Designing a minibinder for a winged helix-turn-helix regulator

How can a small helical protein cover a surface that mixes aliphatic and aromatic side chains with charged ones? That is the problem posed by a largely helical site on a winged helix-turn-helix transcriptional regulator from an uncultured Sulfitobacter species.

Target sequence: MRKETGADLYPELLVVAMIGGRWRLSIFQILIFNGTERFGALLKSVRGITQTMLTKQLRGVENDGCVHREVYAEVPPRVEYSGTEDAIRLMSAFEAMHRWWETRTATSTKFKA

Starting binder: MSAFEGLKDPREQARFLAENAPDIAEQLRVLGEKRGRPSSGRAARLIVRLLGAFLRFMIEELPDASDEEIQEMVNLFVEFVRDVEKSQ

Predicted structure:
Amino acid sequence: MRKETGADLYPELLVVAMIGGRWRLSIFQILIFNGTERFGALLKSVRGITQTMLTKQLRGVENDGCVHREVYAEVPPRVEYSGTEDAIRLMSAFEAMHRWWETRTATSTKFKA
Amino acid sequence: MSAFEGLKDPREQARFLAENAPDIAEQLRVLGEKRGRPSSGRAARLIVRLLGAFLRFMIEELPDASDEEIQEMVNLFVEFVRDVEKSQ
């Protein structure tokens, strides 16, 4: 029996629940850290996602204002995705929650005592 | 936000923001629509709802959270709202 309570991951689970899924969190992380990416790069980077599902997720996060889609006139056309300023702010909130939780689990603080 | 500014205690500020986050979030969504930026408005709504939920979690489920920790998240919430209101 695993003694996994979820306590170490609680802030991450809250973010996942509020933003609509684990794949969306991965998309935000990739675009914030790697910068602008094409669909094929995202497909390779987001673990376990299918092409159909990535299309759906990208449409959703674009509609939520967290991802910007840009089309460049080339042959063939190049389509790029980038994180918006609001996506960066969302991940900053997540980082603050994660840092706070990390401090409580890594120190002699009597949080769980 | 005017009633909020009269509060000095970070925990009371956090409670105010957590309780009013849904209304604040909707106000920012509507603001984005009025500016011709509906997707930015929806993103602002999501972020405010997330920050409000985390503030509620901190004050209701984690009694050992320090005033400094709560103040940091309160500041993040307030700074975000002010930035959205000032955006063009």

All structures and binding changes here are computed predictions, not experimental observations. Each mutant is compared with the parent, meaning the best design so far, which stays in place unless a replacement is stated.

1. Problem: What does R42S/A43E/L50Q do in binder helix 3? Solution: It is predicted to weaken binding. In the parent, R42 and A43 hydrogen-bond to the backbone of target N63 and D64 respectively, while L50 rests on target V15 and M18. The mutant cannot be placed reliably. A carboxylate near target D64 and D86, or an amide on a nonpolar patch, could be costly, but no edit is isolated.

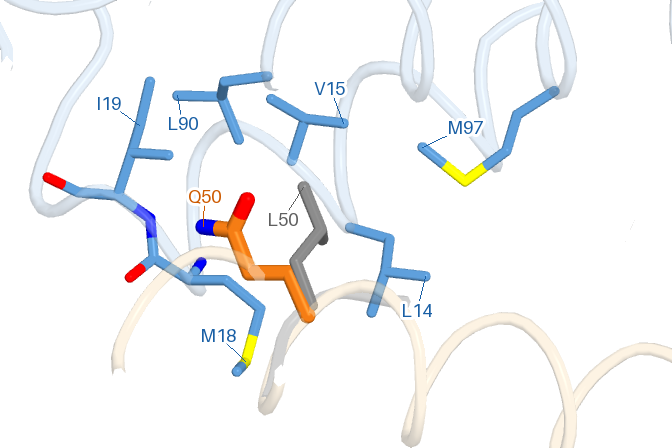
L50Q overlaid on the parent's pose near target V15 and M18, with the old side chain gray, the new one orange and target residues blue. In every panel, a dashed line is a polar contact in that particular model; the discussion ignores those that don't recur across predictions.

2. Problem: How does L51I/M73Y/L76Q, spanning helices 3 and 4, fare? Solution: It ranks lower. Binder M73 only grazes target M97, and neither leucine makes a lasting target contact. The mutant's binding geometry is uncertain, and these sparse contacts do not explain the loss; the binder's own packing may be disturbed.

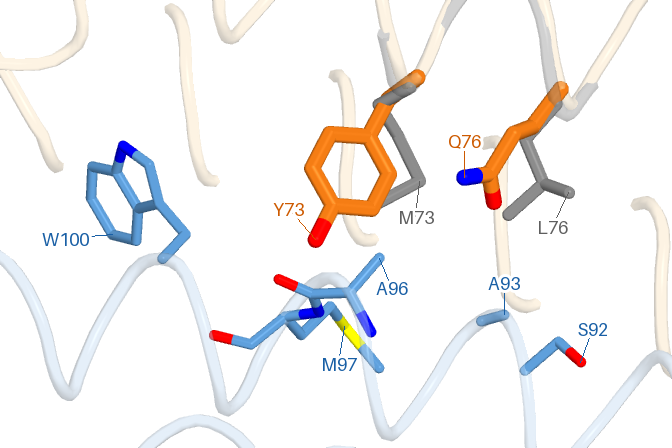
M73Y/L76Q overlaid on the parent's pose near target A93, A96 and M97.

3. Problem: What follows from A43L alone? Solution: Predicted binding is weaker. Binder A43 lies against target D86 and shares a backbone hydrogen bond with target D64. No dependable pose emerges with leucine, whose bulk probably keeps the two backbones from approaching closely.

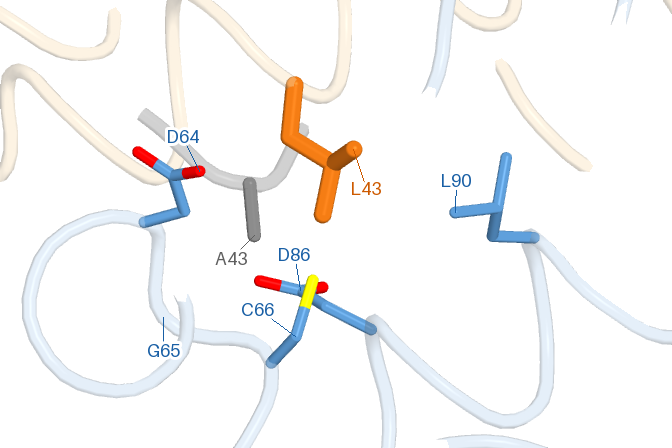
A43L beside target D64, G65 and D86.

4. Problem: How does I47Q in helix 3 compare? Solution: The mutant is expected to be a weaker binder. Binder I47 makes a hydrophobic contact with target L90. Glutamine's placement is unresolved, but its amide would presumably give up water without finding a partner on that leucine side chain.

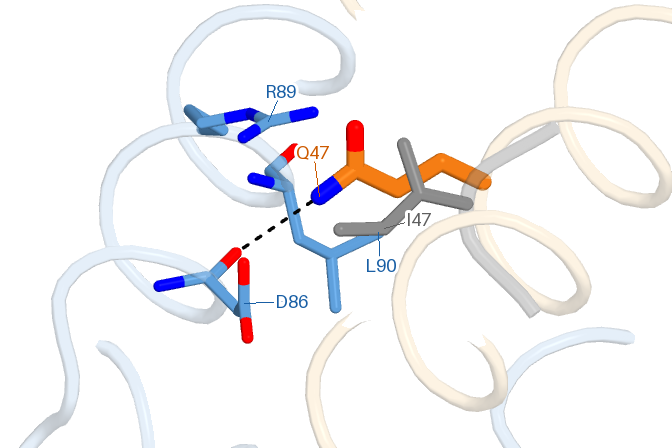
I47Q with target D86, R89 and L90.

5. Problem: What is the effect of F54V, further along helix 3? Solution: It is predicted to be damaging. The binder's F54 ring lies against target L14 and M97. Valine is also nonpolar but may be too short to reach both, an inference made without a reliable mutant pose.

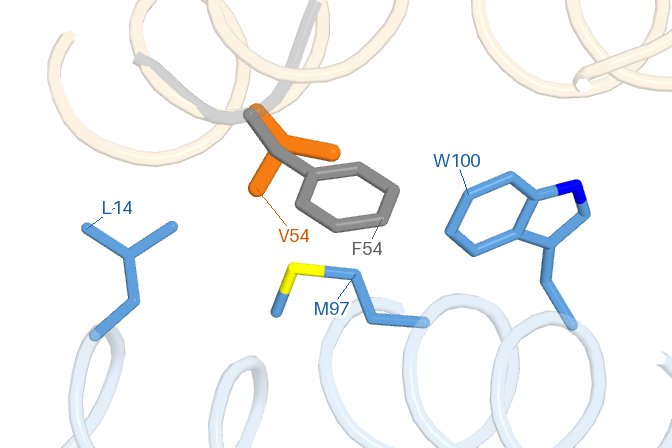
F54V overlaid on the parent's pose near target L14, M97 and W100.

6. Problem: And F54E at the same position? Solution: This also ranks lower. A charge replaces the ring that met target L14 and M97, and no convincing complex results. Taken with valine, glutamate suggests that this position needs both size and nonpolar character.

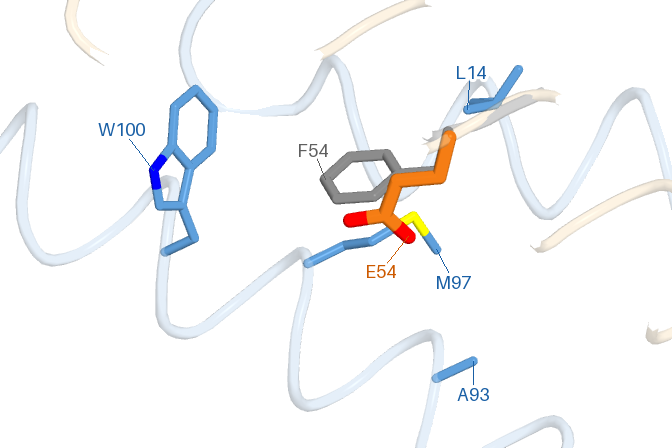
F54E overlaid on the parent's pose near target L14, A93 and M97.

7. Problem: What happens with F57Y/L62K/E69Y? Solution: The combination is predicted to weaken binding. In the parent, F57 in helix 3 meets target Y10, loop residue L62 touches target W100 and W101, and E69 in helix 4 contacts target W100 and forms a salt bridge with target R104. Losing that charge pair or adding lysine nearby might matter, but the pose is uncertain and the effects are inseparable.

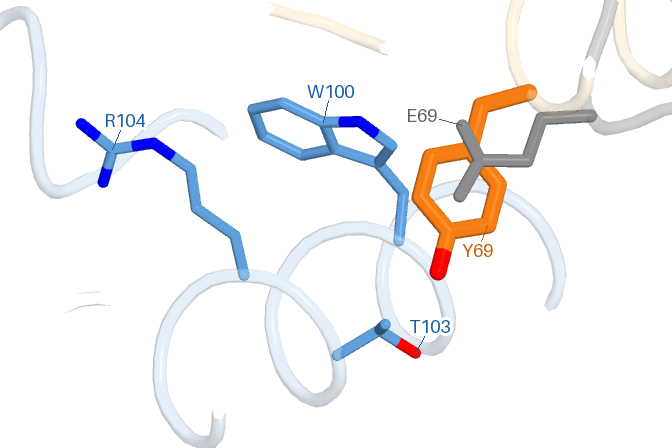
E69Y with target W100, T103 and R104.

8. Problem: What does the loop edit L62A do? Solution: It is predicted to strengthen binding greatly, and the mutant becomes the parent. Alanine keeps the contact with target W100 but gives up W101. Binder F57 now reaches both tryptophans and L46 gains target M18, although R42 stops leaning on target D64. The smaller side chain apparently lets helix 3 settle against the hydrophobic surface.

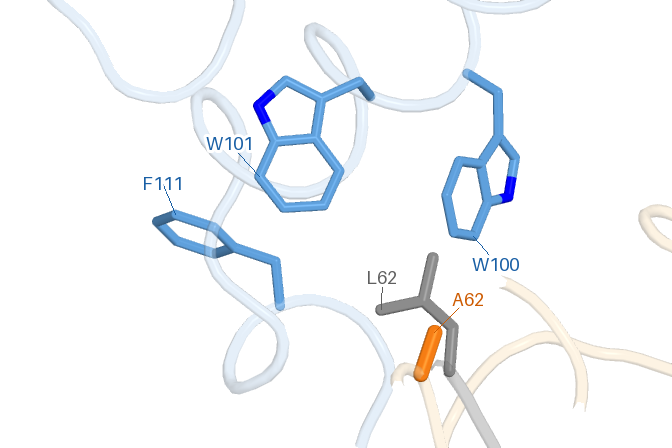
L62A with target W100, W101 and F111.

9. Problem: Where does S39Q/F80Y rank? Solution: It ranks higher, and both edits are carried forward. In helix 3, S39 only skims the target, whereas Q39 hydrogen-bonds to the backbone of target E62 and lies against target G65. In helix 4, Y80 keeps phenylalanine's contact with target R89. Glutamine's longer reach is a plausible cause, though neither edit is tested alone.

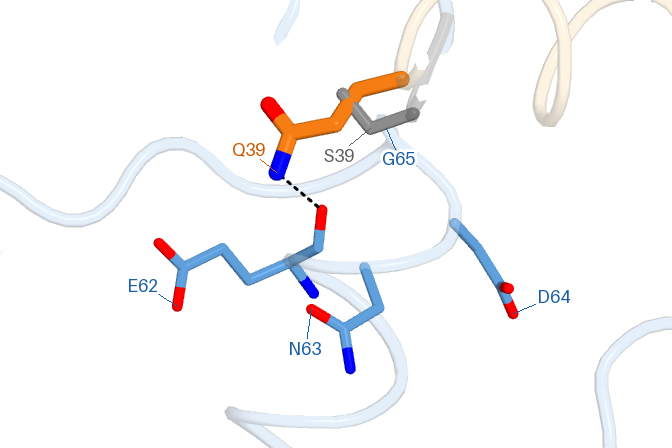
S39Q with target E62, N63, D64 and G65.

10. Problem: How does helix 3 respond to F54H/F57T? Solution: Predicted binding is much weaker. The parent's F54 touches target Y10, L14, M97 and W100, and its F57 touches target Y10, W100 and W101. The mutant has no trustworthy pose; smaller, more polar side chains probably cover this aromatic-rich patch poorly.

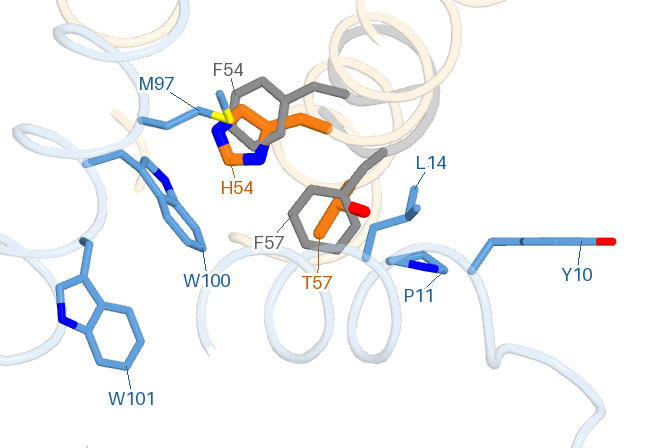
F54H/F57T among target Y10, L14, M97, W100 and W101.

11. Problem: What comes of R42V/A43L/D64H? Solution: It is predicted to be severely damaging. Valine cannot reproduce the hydrogen bond from binder R42 to the backbone of target N63, and A43L has already ranked lower alone. The binder's own D64, in a loop, also loses the carboxylate that pairs with target R104. All three may contribute, but the mutant's placement is unknown.

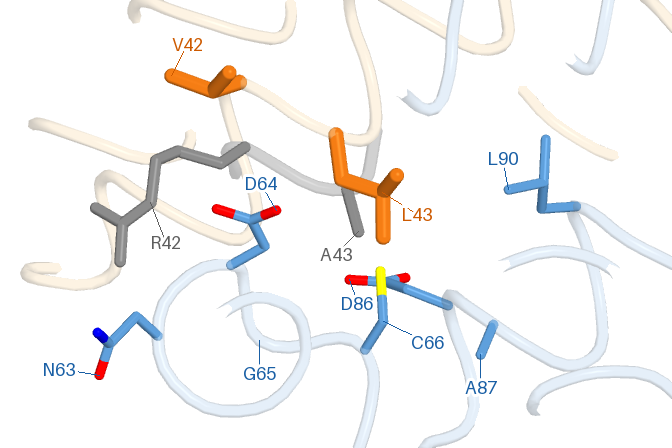
R42V/A43L near target N63, D64, G65 and D86.

12. Problem: What does L50I change in helix 3? Solution: It is predicted to be advantageous and joins the parent. Leucine touches target L14, V15, M18 and M97, while isoleucine retains only M18 and M97. The side chain remains hydrophobic with different branching, but the contacts do not explain the gain.

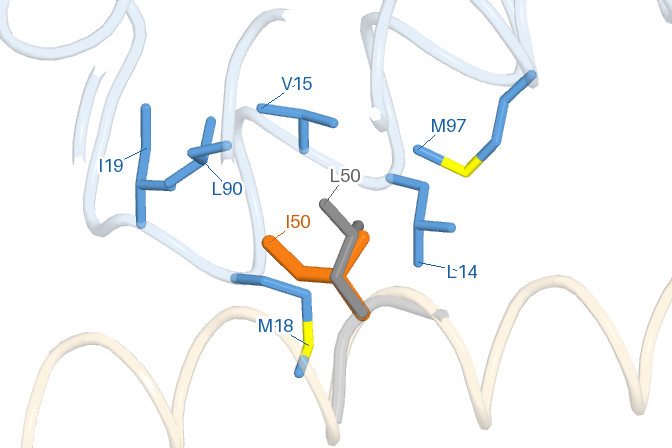
L50I with target L14, V15, M18 and M97.

13. Problem: How does L46I/L51E/F54L, all in helix 3, compare? Solution: It is expected to be a far weaker binder. The parent's L46 sits against target M18, I19 and L90, its L51 brushes target A93, and its F54 spans target Y10, L14, M97 and W100. No reliable complex is found. Losing the ring fits the earlier results, but altered branching or the new charge could also be responsible.

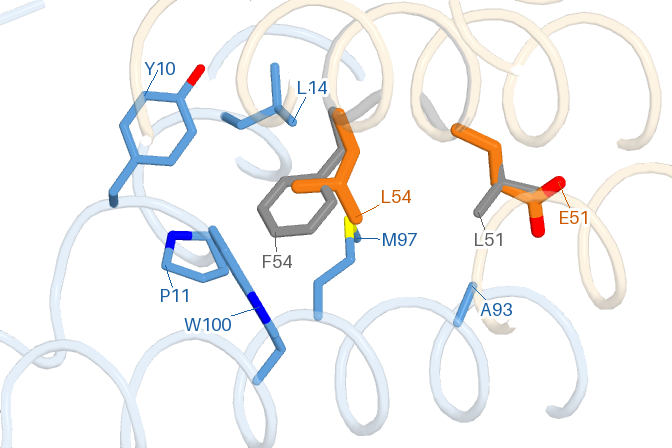
L51E/F54L overlaid on the parent's pose near target Y10, L14, A93 and M97.

14. Problem: What is the effect of S40R/E79D? Solution: It is predicted to be tolerated, ranking about level, so the parent stays. In helix 3, R40 exchanges serine's hydrogen bond to target D86 for packing and a salt bridge. In helix 4, D79 grazes target R89, where E79 has no steady contact. Binder I47 and Y80 gain contacts with target D86, and R42 with target D64, while I50 loses target M97. These changes may offset one another.

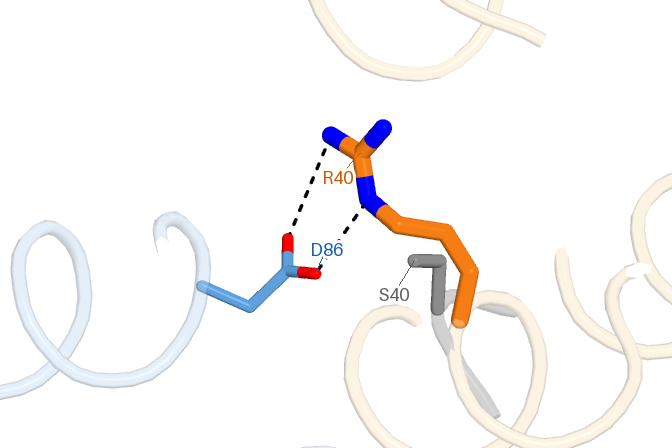
S40R beside target D86.

15. Problem: What happens with S40R/A65T/L76I? Solution: Predicted binding is stronger, and all three edits are kept. Binder R40 again pairs with target D86. Loop residue A65 hardly reaches target W100, but T65 packs against it and hydrogen-bonds to it, as binder E69 loses its own hydrogen bond there. Binder I76, like leucine, only skims target A93 and A96. Elsewhere, binder E72 gains a salt bridge with target R99, and the contacts of R42, I47 and I50 shift as in the previous mutant. Since that mutant also carries S40R, the gain may involve A65T or L76I, though neither is isolated.

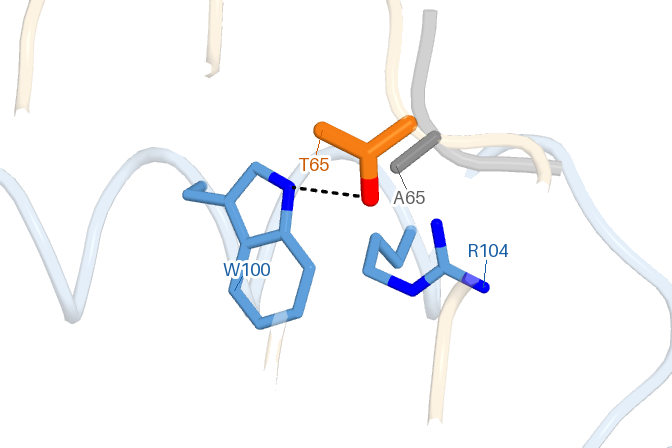
A65T with target W100 and R104.

16. Problem: How does I76V in helix 4 fare? Solution: It ranks far lower. Valine settles onto target A93, which isoleucine only brushes, and binder M73 gains target A96. However, binder L46 loses target M18 and I19, and F54 loses target Y10. The shorter side chain may draw helix 4 closer at the expense of helix 3.

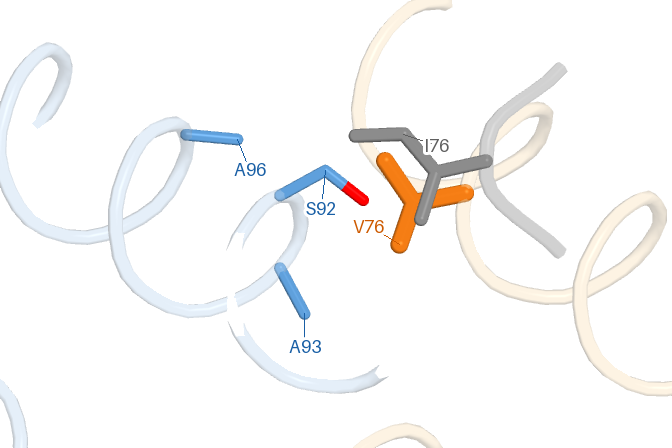
I76V with target S92, A93 and A96.

The best design is mutant 15, which carries S39Q/S40R/L50I/L62A/A65T/L76I/F80Y and is predicted to bind far more strongly than the starting binder.

Final binder: MSAFEGLKDPREQARFLAENAPDIAEQLRVLGEKRGRPQRGRAARLIVRILGAFLRFMIEEAPDTSDEEIQEMVNIFVEYVRDVEKSQ

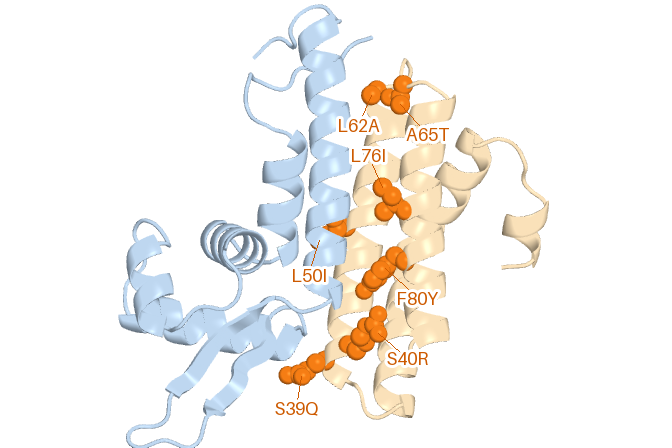
The final complex, with the target pale blue, the binder pale orange and side chains that differ from the start as orange spheres.

For this target, the predictions favor a hydrophobic stripe along binder helix 3. Aliphatic L46, I47 and I50 cover target M18, I19 and L90, while the rings of F54 and F57 together meet target Y10, L14, M97, W100 and W101. Alanine is favored over leucine at binder position 43, where the backbones meet, and at position 62, beside target W100.

Around that stripe, the favored design offers polar partners, although their separate contributions are untested. Binder Q39 and R42 hydrogen-bond to the target backbone, T65 to target W100 and Y80 to target D86. Binder R40 pairs with target D86, and binder D64, E72 and D83 pair with target R104, R99 and R89 respectively.

The predictions argue against polar or charged replacements in the stripe, bulk at binder position 43, removing the phenyl ring at 54, and shortening I76, even though that residue scarcely meets the target.